Client: This site mixes greasy and aromatic side chains with charged ones and exposed backbone. How does a small helical binder cover the greasy parts without leaving polar groups unpaired?

Consultant: That is the problem set by our target, a bacterial protein containing a pyruvate/ketoisovalerate oxidoreductase catalytic domain. All structures here are predicted, and every binding verdict comes from scoring them rather than from measurement.

Client: The target sequence is: MPVTNVLLAGVGGQGVVLASELLALAAIAAGHDAKQGEFHGVAQRGGSVFSHVRFGDRVFSPTTRQGEVHFLLALEKLEALRYAHFVRAGGDILVNDHEIEPIRTMDERPYPKDAVAFLKNKGFAVKVLKATELAVELGNHRAANAVMLGALAEQLEIPGAVWVNVLNSRIPERLLELNRKAFEIGRKKGH

The starting 64-residue minibinder is: DDEEIIDEYIENLARFADNEKEKKEAKKEFRKFAKKKRKKYSLEEVLDLLQDIAVNFFYYGKNR

Backbone model:
């Protein structure tokens, strides 16, 4: 099985690291070799977080070279723009329709409201979800990462039972119902 | 080495250009930016800042 390369990007507090851990664990539980690398950005926007997850028959390095990412999962729209250069030509971008205003910008530019249209114009296969709004409707905005992970899961060939087991193993029991519901909504939207 | 990593980053960021003229202009600007910032910032910091300037160049430079 060839290696699948995923990049997850967002802002601190959005659960990028947890989503990447769940993905890596799901890949391992499905019988793949998997590696994960976690990183923090130092850009002017502040609070940028990103993670590489790679899985397949054999993975030698935790990070993906630029232009070789198959799926970018972005929890925030500006981060989608900033990391899109990692994605292969015509690759997949799943983006949460959510805006977190940068702490500071060098040129005081307005938030990039047309980020999704820009990425589509550059030839990426962009799927947009209102994952934060959906998570709020379920009772907690912090479940947005589970919504996004569910949407990604629909693009992957990891069995649903594996995902359920991984969620059960890593999500605290008090939050499990919320995150399971968020994940399933994400799967429906990612269909 | 660091210079090769920076050049690879710039090459991939420049793929957002609509034509060869814009691509050459972007690479020239990004190289100048990276060289200046490398005097004060680490490799990882410069790569991250390059992502910001690329958004400025390709997204904002065309949507004024």
């Amino acid at each position: 099985m060839p290696v699948t390369n995923v990049l997850l990007a967002g802002v601190g507090g959005q659960g990028v690291v947890l989503a990447s851990e769940l993905l890596a664990l799901a890949a391992i539980a499905a019988g793949h070799d998997a590696k994960q690398g976690e990183f923090h950005g130092v850009a002017q926007r502040g609070g940028s977080v990103f993670s590489h997850v790679r899985f397949g028959d054999r993975v030698f390095s935790p990070t993906t070279r630029q232009g070789e990412v198959h799926f970018l999962l972005a929890l925030e729209k500006l981060e989608a723009l900033r990391y899109a250069h990692f994605v292969r030509a015509g690759g997949d971008i799943l983006v949460n329709d959510h805006e977190i205003e940068p702490i500071r910008t060098m040129d005081e530019r307005p938030y990039p409201k047309d980020a999704v249209a820009f990425l589509k114009n550059k030839g990426f296969a962009v799927k947009v979800l209102k994952a934060t709004e959906l998570a709020v409707e379920l009772g907690n905005h912090r479940a947005a990462n589970a919504v996004m992970l569910g949407a990604l899961a629909e693009q992957l060939e990891i069995p649903g039972a594996v995902w359920v087991n991984v969620l059960n193993s890593r999500i605290p029991e008090r939050l499990l119902e919320l995150n399971r519901k968020a994940f399933e909504i994400g799967r429906k939207k990612g269909h | 080495d660091d210079e090769e990593i920076i050049d690879e980053y710039i090459e991939n960021l420049a793929r957002f250009a609509d034509n060869e003229k814009e691509k050459k202009e972007a690479k020239k600007e990004f190289r100048k930016f990276a060289k200046k910032k490398r005097k004060k910032y680490s490799l990882e910091e410069v790569l991250d800042l390059l992502q910001d300037i690329a958004v400025n160049f390709f997204y904002y430079g065309k949507n004024r």

Every swap is in the binder, and the residues it touches are the target's. Take Tyr9→Lys, Asn12→Ala and Leu49→Met. In helix 1, Tyr9 lies against target Gln66, His85 and Phe86, and Asn12 against Gln66. Leu49, in helix 3, grazes Gln44.

Consultant: Predicted affinity rises, making this the best design so far. Lys9 hydrogen-bonds to His85, Ala12 touches Gln66 and His85, and Met49 has no lasting partner. The added hydrogen bond may help, but the swaps share the credit.

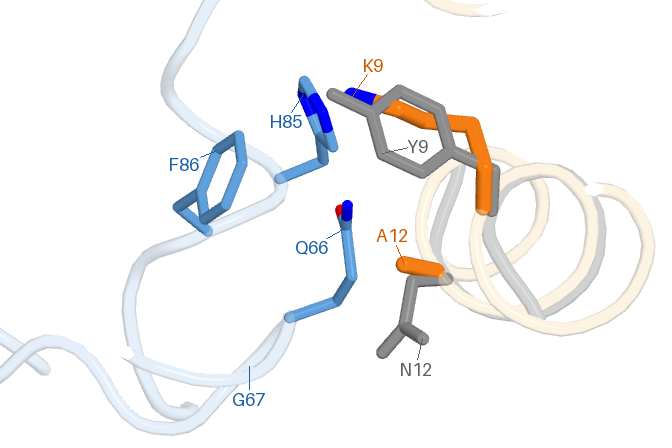
Tyr9→Lys and Asn12→Ala near Gln66, His85 and Phe86, with old side chains gray, new ones orange and target residues blue. The close-ups each come from a single predicted structure, whose polar contacts are dashed; the text counts only contacts that most of the models share.

Client: From there, what about Glu8→His, Lys9→Tyr, Asp48→Gln and Val55→Ala? Glu8 pairs with target Arg65, and Lys9 bonds to His85. In helix 3, Asp48 binds Arg82 and the Ala43 backbone, while Val55 meets Leu81 and Arg82.

Consultant: This mutant is far inferior by the score. It cannot be placed reliably on the target, perhaps because two salt bridges and some nonpolar bulk go at once.

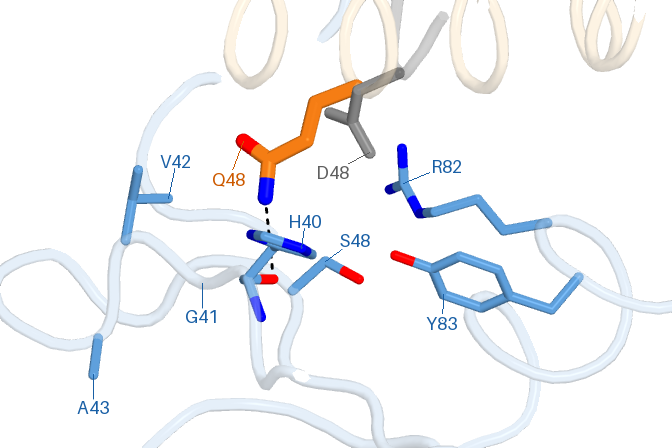
Asp48→Gln beside target Val42, Ala43 and Arg82.

Client: And Ala12→Asn, Met49→Leu, Ile53→Tyr and Ala54→Gly? Only Ala12 has regular partners, target Gln66 and His85.

Consultant: Computed binding goes down. Asn12 keeps both neighbours and the other three stay out of contact, but binder Gln51 loses its hydrogen bond to His85. Glycine may also loosen helix 3.

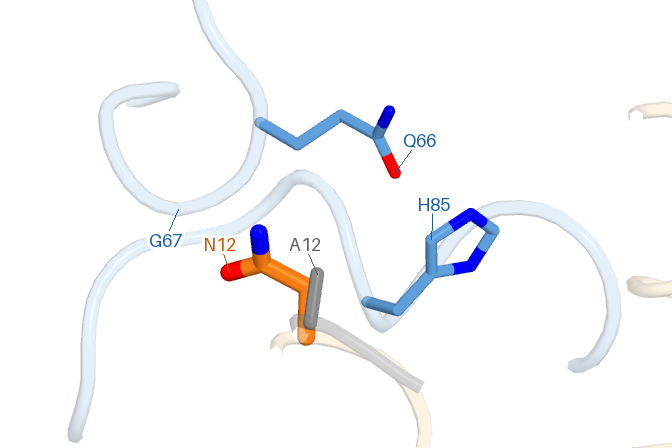
Ala12→Asn near target Gln66 and His85.

Client: How about Glu8→Arg, Arg15→Tyr and Asp48→Asn? The two acids pair with target Arg65 and Arg82, and Arg15 bonds to the His85 backbone.

Consultant: It is expected to be a much weaker binder. Arg8 finds no partner, and Tyr15 only brushes Ala89. Asn48 still hydrogen-bonds to Arg82 and Ala43, but without charge, so the lost salt bridges are plausible causes.

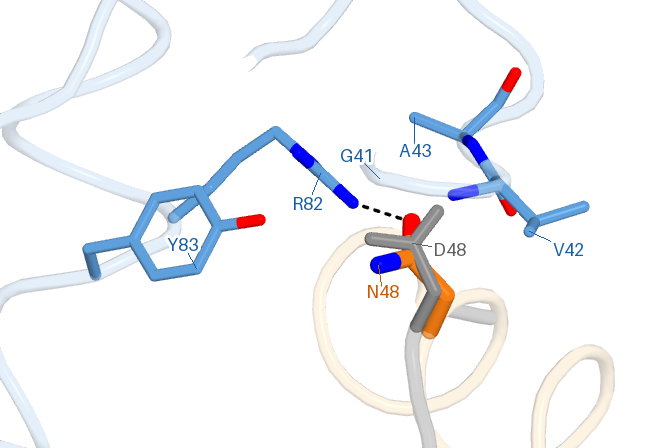
Asp48→Asn among target Val42, Ala43 and Arg82.

Client: Consider Ala12→Leu, Leu13→Gln, Asp18→Leu and Tyr59→Phe. Ala12 and Leu13 touch target His85, and the loop residue Asp18 pairs with Lys122. Tyr59, in helix 3, nestles among Leu81, Pro112 and Phe118 and bonds to the Asp114 backbone.

Consultant: Predicted affinity falls sharply, and no dependable binding position emerges. Losing Asp18's charge or Tyr59's hydroxyl could matter, though neither is tested alone.

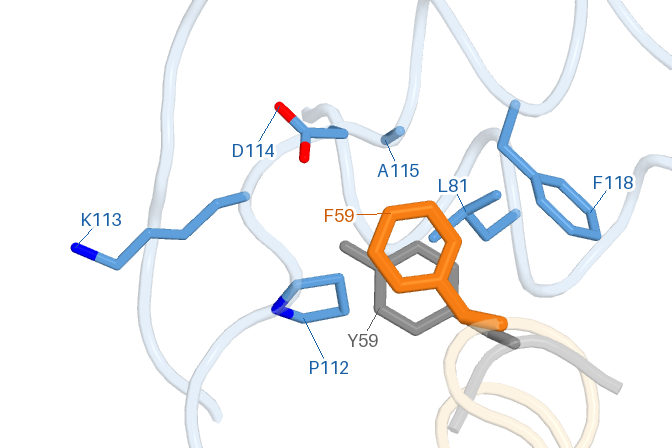
Tyr59→Phe near target Leu81, Pro112, Asp114 and Phe118.

Client: What of Phe16→Trp, Gln51→Tyr and Tyr60→Leu? Phe16, in helix 1, sits among target Ala84, His85, Lys122 and Phe124. Gln51 bonds to His85 and the Arg82 backbone. Tyr60 rests on Arg109 and bonds to the Pro110 backbone.

Consultant: By the score it is greatly inferior, and its placement is uncertain. The larger rings may crowd the area around His85, and leucine has no hydroxyl to offer Pro110.

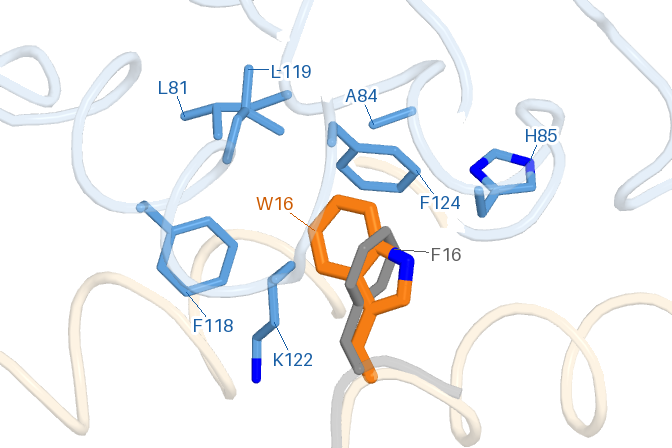
Phe16→Trp among target Ala84, His85, Lys122 and Phe124.

Client: Suppose we take Glu8→Leu, Lys9→Tyr and Tyr59→Glu. These residues currently engage target Arg65, His85 and the patch by Phe118, respectively.

Consultant: Computed binding drops. Leu8 skims Gln66, Tyr9 regains its original neighbours, and Glu59 hardly reaches the patch the ring covered. An acid probably suits that largely nonpolar spot poorly, especially beside Asp114.

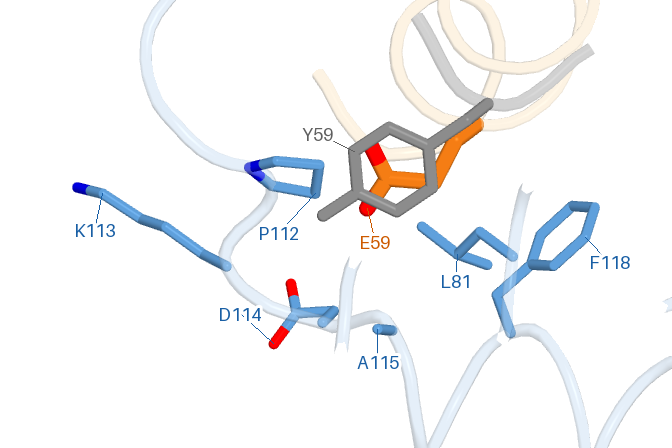
Tyr59→Glu near target Pro112, Asp114 and Phe118.

Client: What happens with Arg15→Val, Glu44→Met, Val55→Ile and Lys62→Leu? Arg15 bonds to the target's His85 backbone, and Val55 meets Leu81 and Arg82. Glu44 in helix 3 and Lys62 in the tail lack regular partners.

Consultant: This mutant is expected to be a stronger binder, and all four swaps carry into the best design so far. Val15 touches His85 and Phe124, Ile55 keeps valine's neighbours, and Leu62 leans on Arg109, while Met44 stays out of contact. Binder Phe16 gains Phe118 but eases away from His85 and the Lys122 side chain. Broader nonpolar contact is a likely explanation.

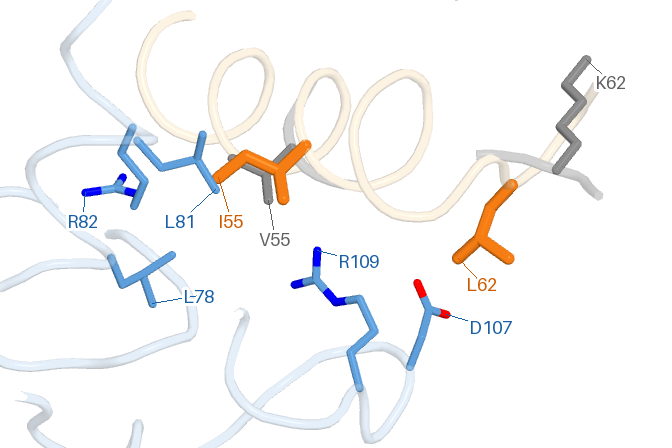
Val55→Ile and Lys62→Leu near target Leu81, Arg82 and Arg109.

Client: On that background, what about Glu45→Gln, Tyr59→Leu, Tyr60→Trp and Leu62→Gln? Glu45 touches target Val42, the tyrosines bond to the Asp114 and Pro110 backbones, and Leu62 meets Arg109.

Consultant: Predicted affinity falls a long way. Gln45 keeps Val42, Leu59 retains only Leu81 and Phe118, Trp60 covers Arg109 and Pro112, and Gln62 loses contact. Both backbone hydrogen bonds vanish, which may account for much of the decline. Binder Arg64 also comes near the like-charged Lys122.

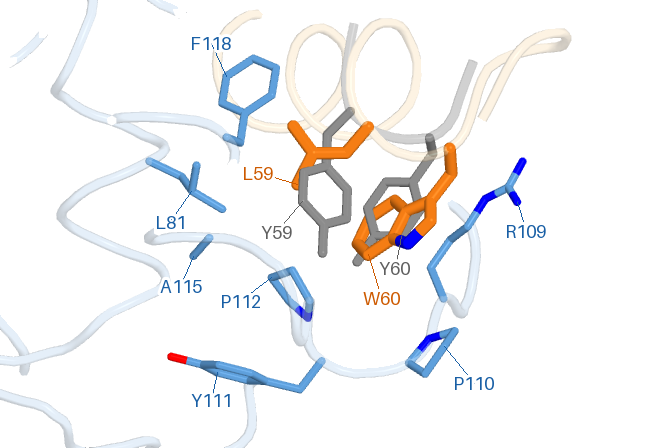
Tyr59→Leu and Tyr60→Trp near target Leu81, Arg109, Pro112 and Phe118.

Client: And Glu45→Phe, Asp52→Ser and Tyr60→Met? Glu45 touches target Val42, Asp52 in helix 3 pairs with Arg82, and Tyr60 holds Arg109 and Pro110.

Consultant: Computed binding goes down steeply. Phe45 still meets Val42, Ser52 offers Arg82 only a neutral hydrogen bond, and Met60 scarcely reaches Arg109. Two polar anchors seem to weaken together.

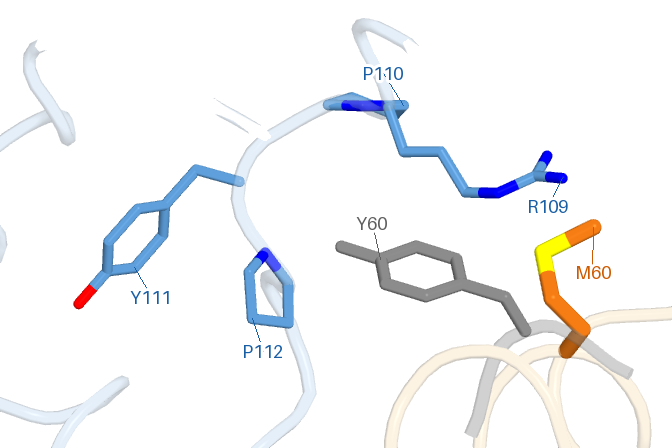
Tyr60→Met beside target Arg109 and Pro110.

Client: How do Asp1→Ser, Gln51→Ile and Asn56→Leu fare? Asp1 is free at the chain's start. In helix 3, Gln51 bonds to target Arg82 and His85, and Asn56 to Asp107.

Consultant: Predicted affinity is about unchanged, so the best design so far stays. Ser1 remains free, Ile51 lies against Arg82 and His85, and Leu56 against Met106 and Asp107. Nonpolar contact, plus a renewed bridge from binder Glu8 to Arg65, may offset the lost hydrogen bonds.

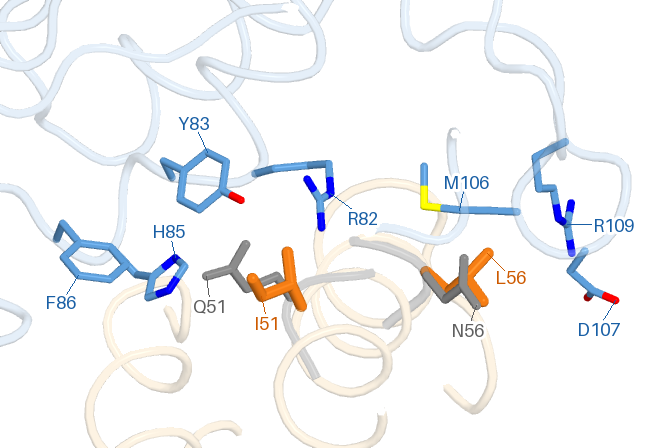
Gln51→Ile and Asn56→Leu near target Arg82, His85, Met106 and Asp107.

Client: Take Lys9→Ile, Phe16→Val, Asp52→Glu and Asn56→Gln. Lys9 now bonds to target Gln66 and His85, and Phe16 touches Ala84, Phe118 and Phe124. Asp52 pairs with Arg82, and Asn56 with Asp107.

Consultant: A far weaker binder is expected, with no trustworthy model of the complex. Valine may underfill the aromatic site, and the longer polar side chains may overshoot their partners.

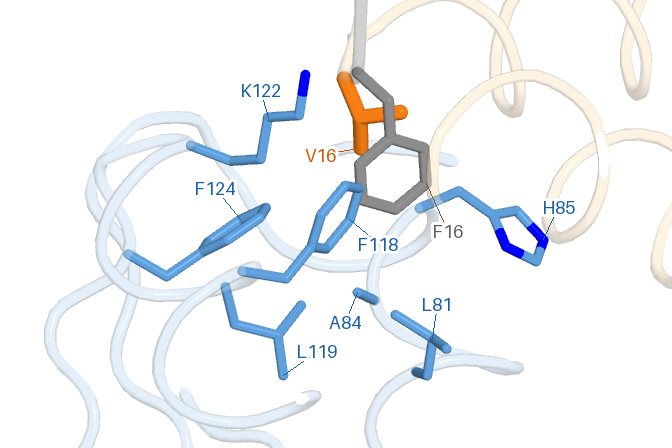
Phe16→Val near target Ala84, Phe118 and Phe124.

Client: What about Ala12→Met, Asp52→Glu, Ile55→Phe and Phe58→Trp? Ala12 meets target Gln66, Asp52 pairs with Arg82, Ile55 touches Leu81 and Arg82, and Phe58 brushes Phe118.

Consultant: The mutant is heavily inferior by the score, and where it sits is unclear. Every swap adds bulk, so crowding is a reasonable guess.

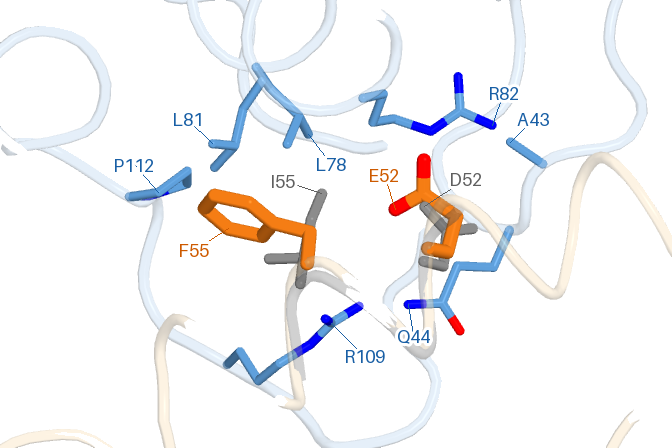
Ile55→Phe and Asp52→Glu, laid onto the earlier design's pose, near target Gln44, Leu81 and Arg82.

Client: And Val15→Ile, Gln51→Ile, Ile55→Val and Asn56→Glu? Val15 touches target His85 and Phe124, Gln51 bonds to Arg82 and His85, Ile55 meets Leu81 and Arg82, and Asn56 bonds to Asp107.

Consultant: Computed binding goes down. Ile15 makes only faint contact, Ile51 gives up the hydrogen bonds, Val55 keeps the same neighbours, and Glu56 pairs with Arg109. Ile51 is tolerated in the earlier mutant, so the cost may lie in thinner contact at 15 and 55, or in an acid near Asp107.

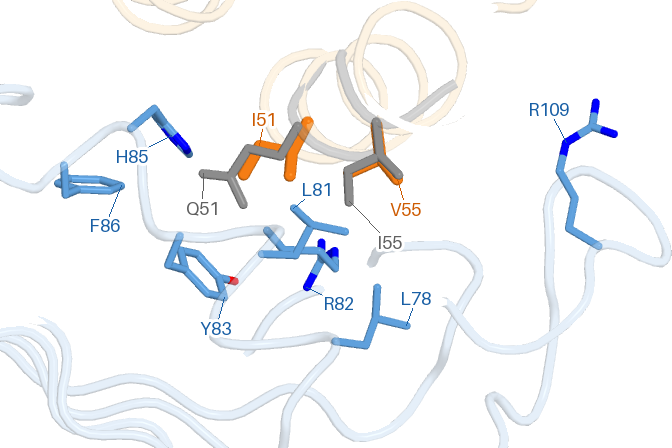
Gln51→Ile and Ile55→Val near target Leu81, Arg82, Tyr83 and His85.

Client: What of Glu8→Val, Phe16→Glu, Asp18→Asn and Leu62→Tyr? Glu8 grazes target Gln66, Phe16 sits by Phe118 and Phe124, Asp18 pairs with Lys122, and Leu62 meets Arg109.

Consultant: Predicted affinity plunges, and the binder has no convincing placement. Putting a charge among aromatic rings while removing a salt bridge is probably costly.

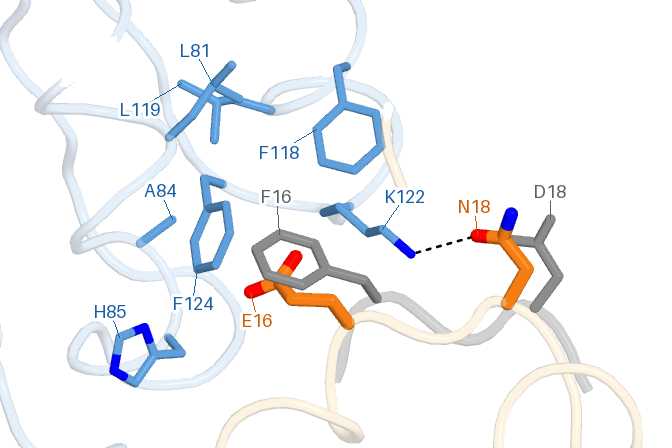
Phe16→Glu and Asp18→Asn near target Phe118, Lys122 and Phe124.

Client: Which design is best overall?

Consultant: The one carrying Tyr9→Lys, Asn12→Ala, Arg15→Val, Glu44→Met, Leu49→Met, Val55→Ile and Lys62→Leu. It is superior to the start by the score, and its interface is confidently predicted.

Its sequence is: DDEEIIDEKIEALAVFADNEKEKKEAKKEFRKFAKKKRKKYSLMEVLDMLQDIAINFFYYGLNR

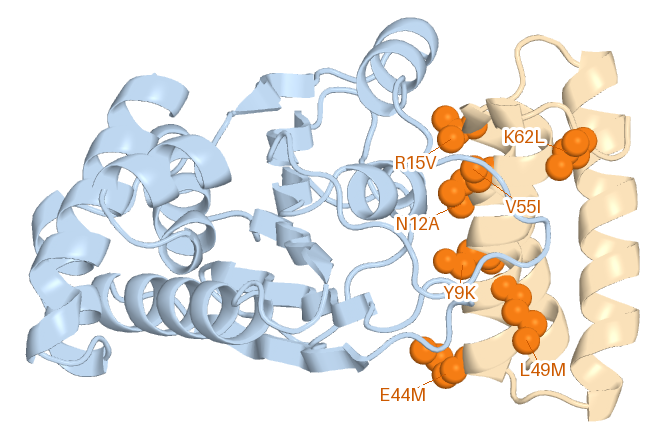
The final complex, with the target pale blue, the binder pale orange and side chains that differ from the start as orange spheres.

Client: So what does this target want?

Consultant: Since the swaps come in groups, each preference is an inference. The predictions favor aspartates at binder positions 48 and 52 for target Arg82, and at 18 for Lys122. They favor Phe16 against Phe118 and Phe124, and tyrosines at 59 and 60, whose rings cover surface while their hydroxyls can reach the target's backbone.

Around these anchors, they favor Lys9 for hydrogen bonding, a small Ala12, and moderate nonpolar side chains in Leu13, Val15, Ile55 and Leu62. Positions 51 and 56 can apparently be amides or, together, aliphatic. The predictions argue against neutralizing the aspartates, replacing the anchoring rings, putting acids on the nonpolar patches, or adding much bulk near Leu81 and Arg82.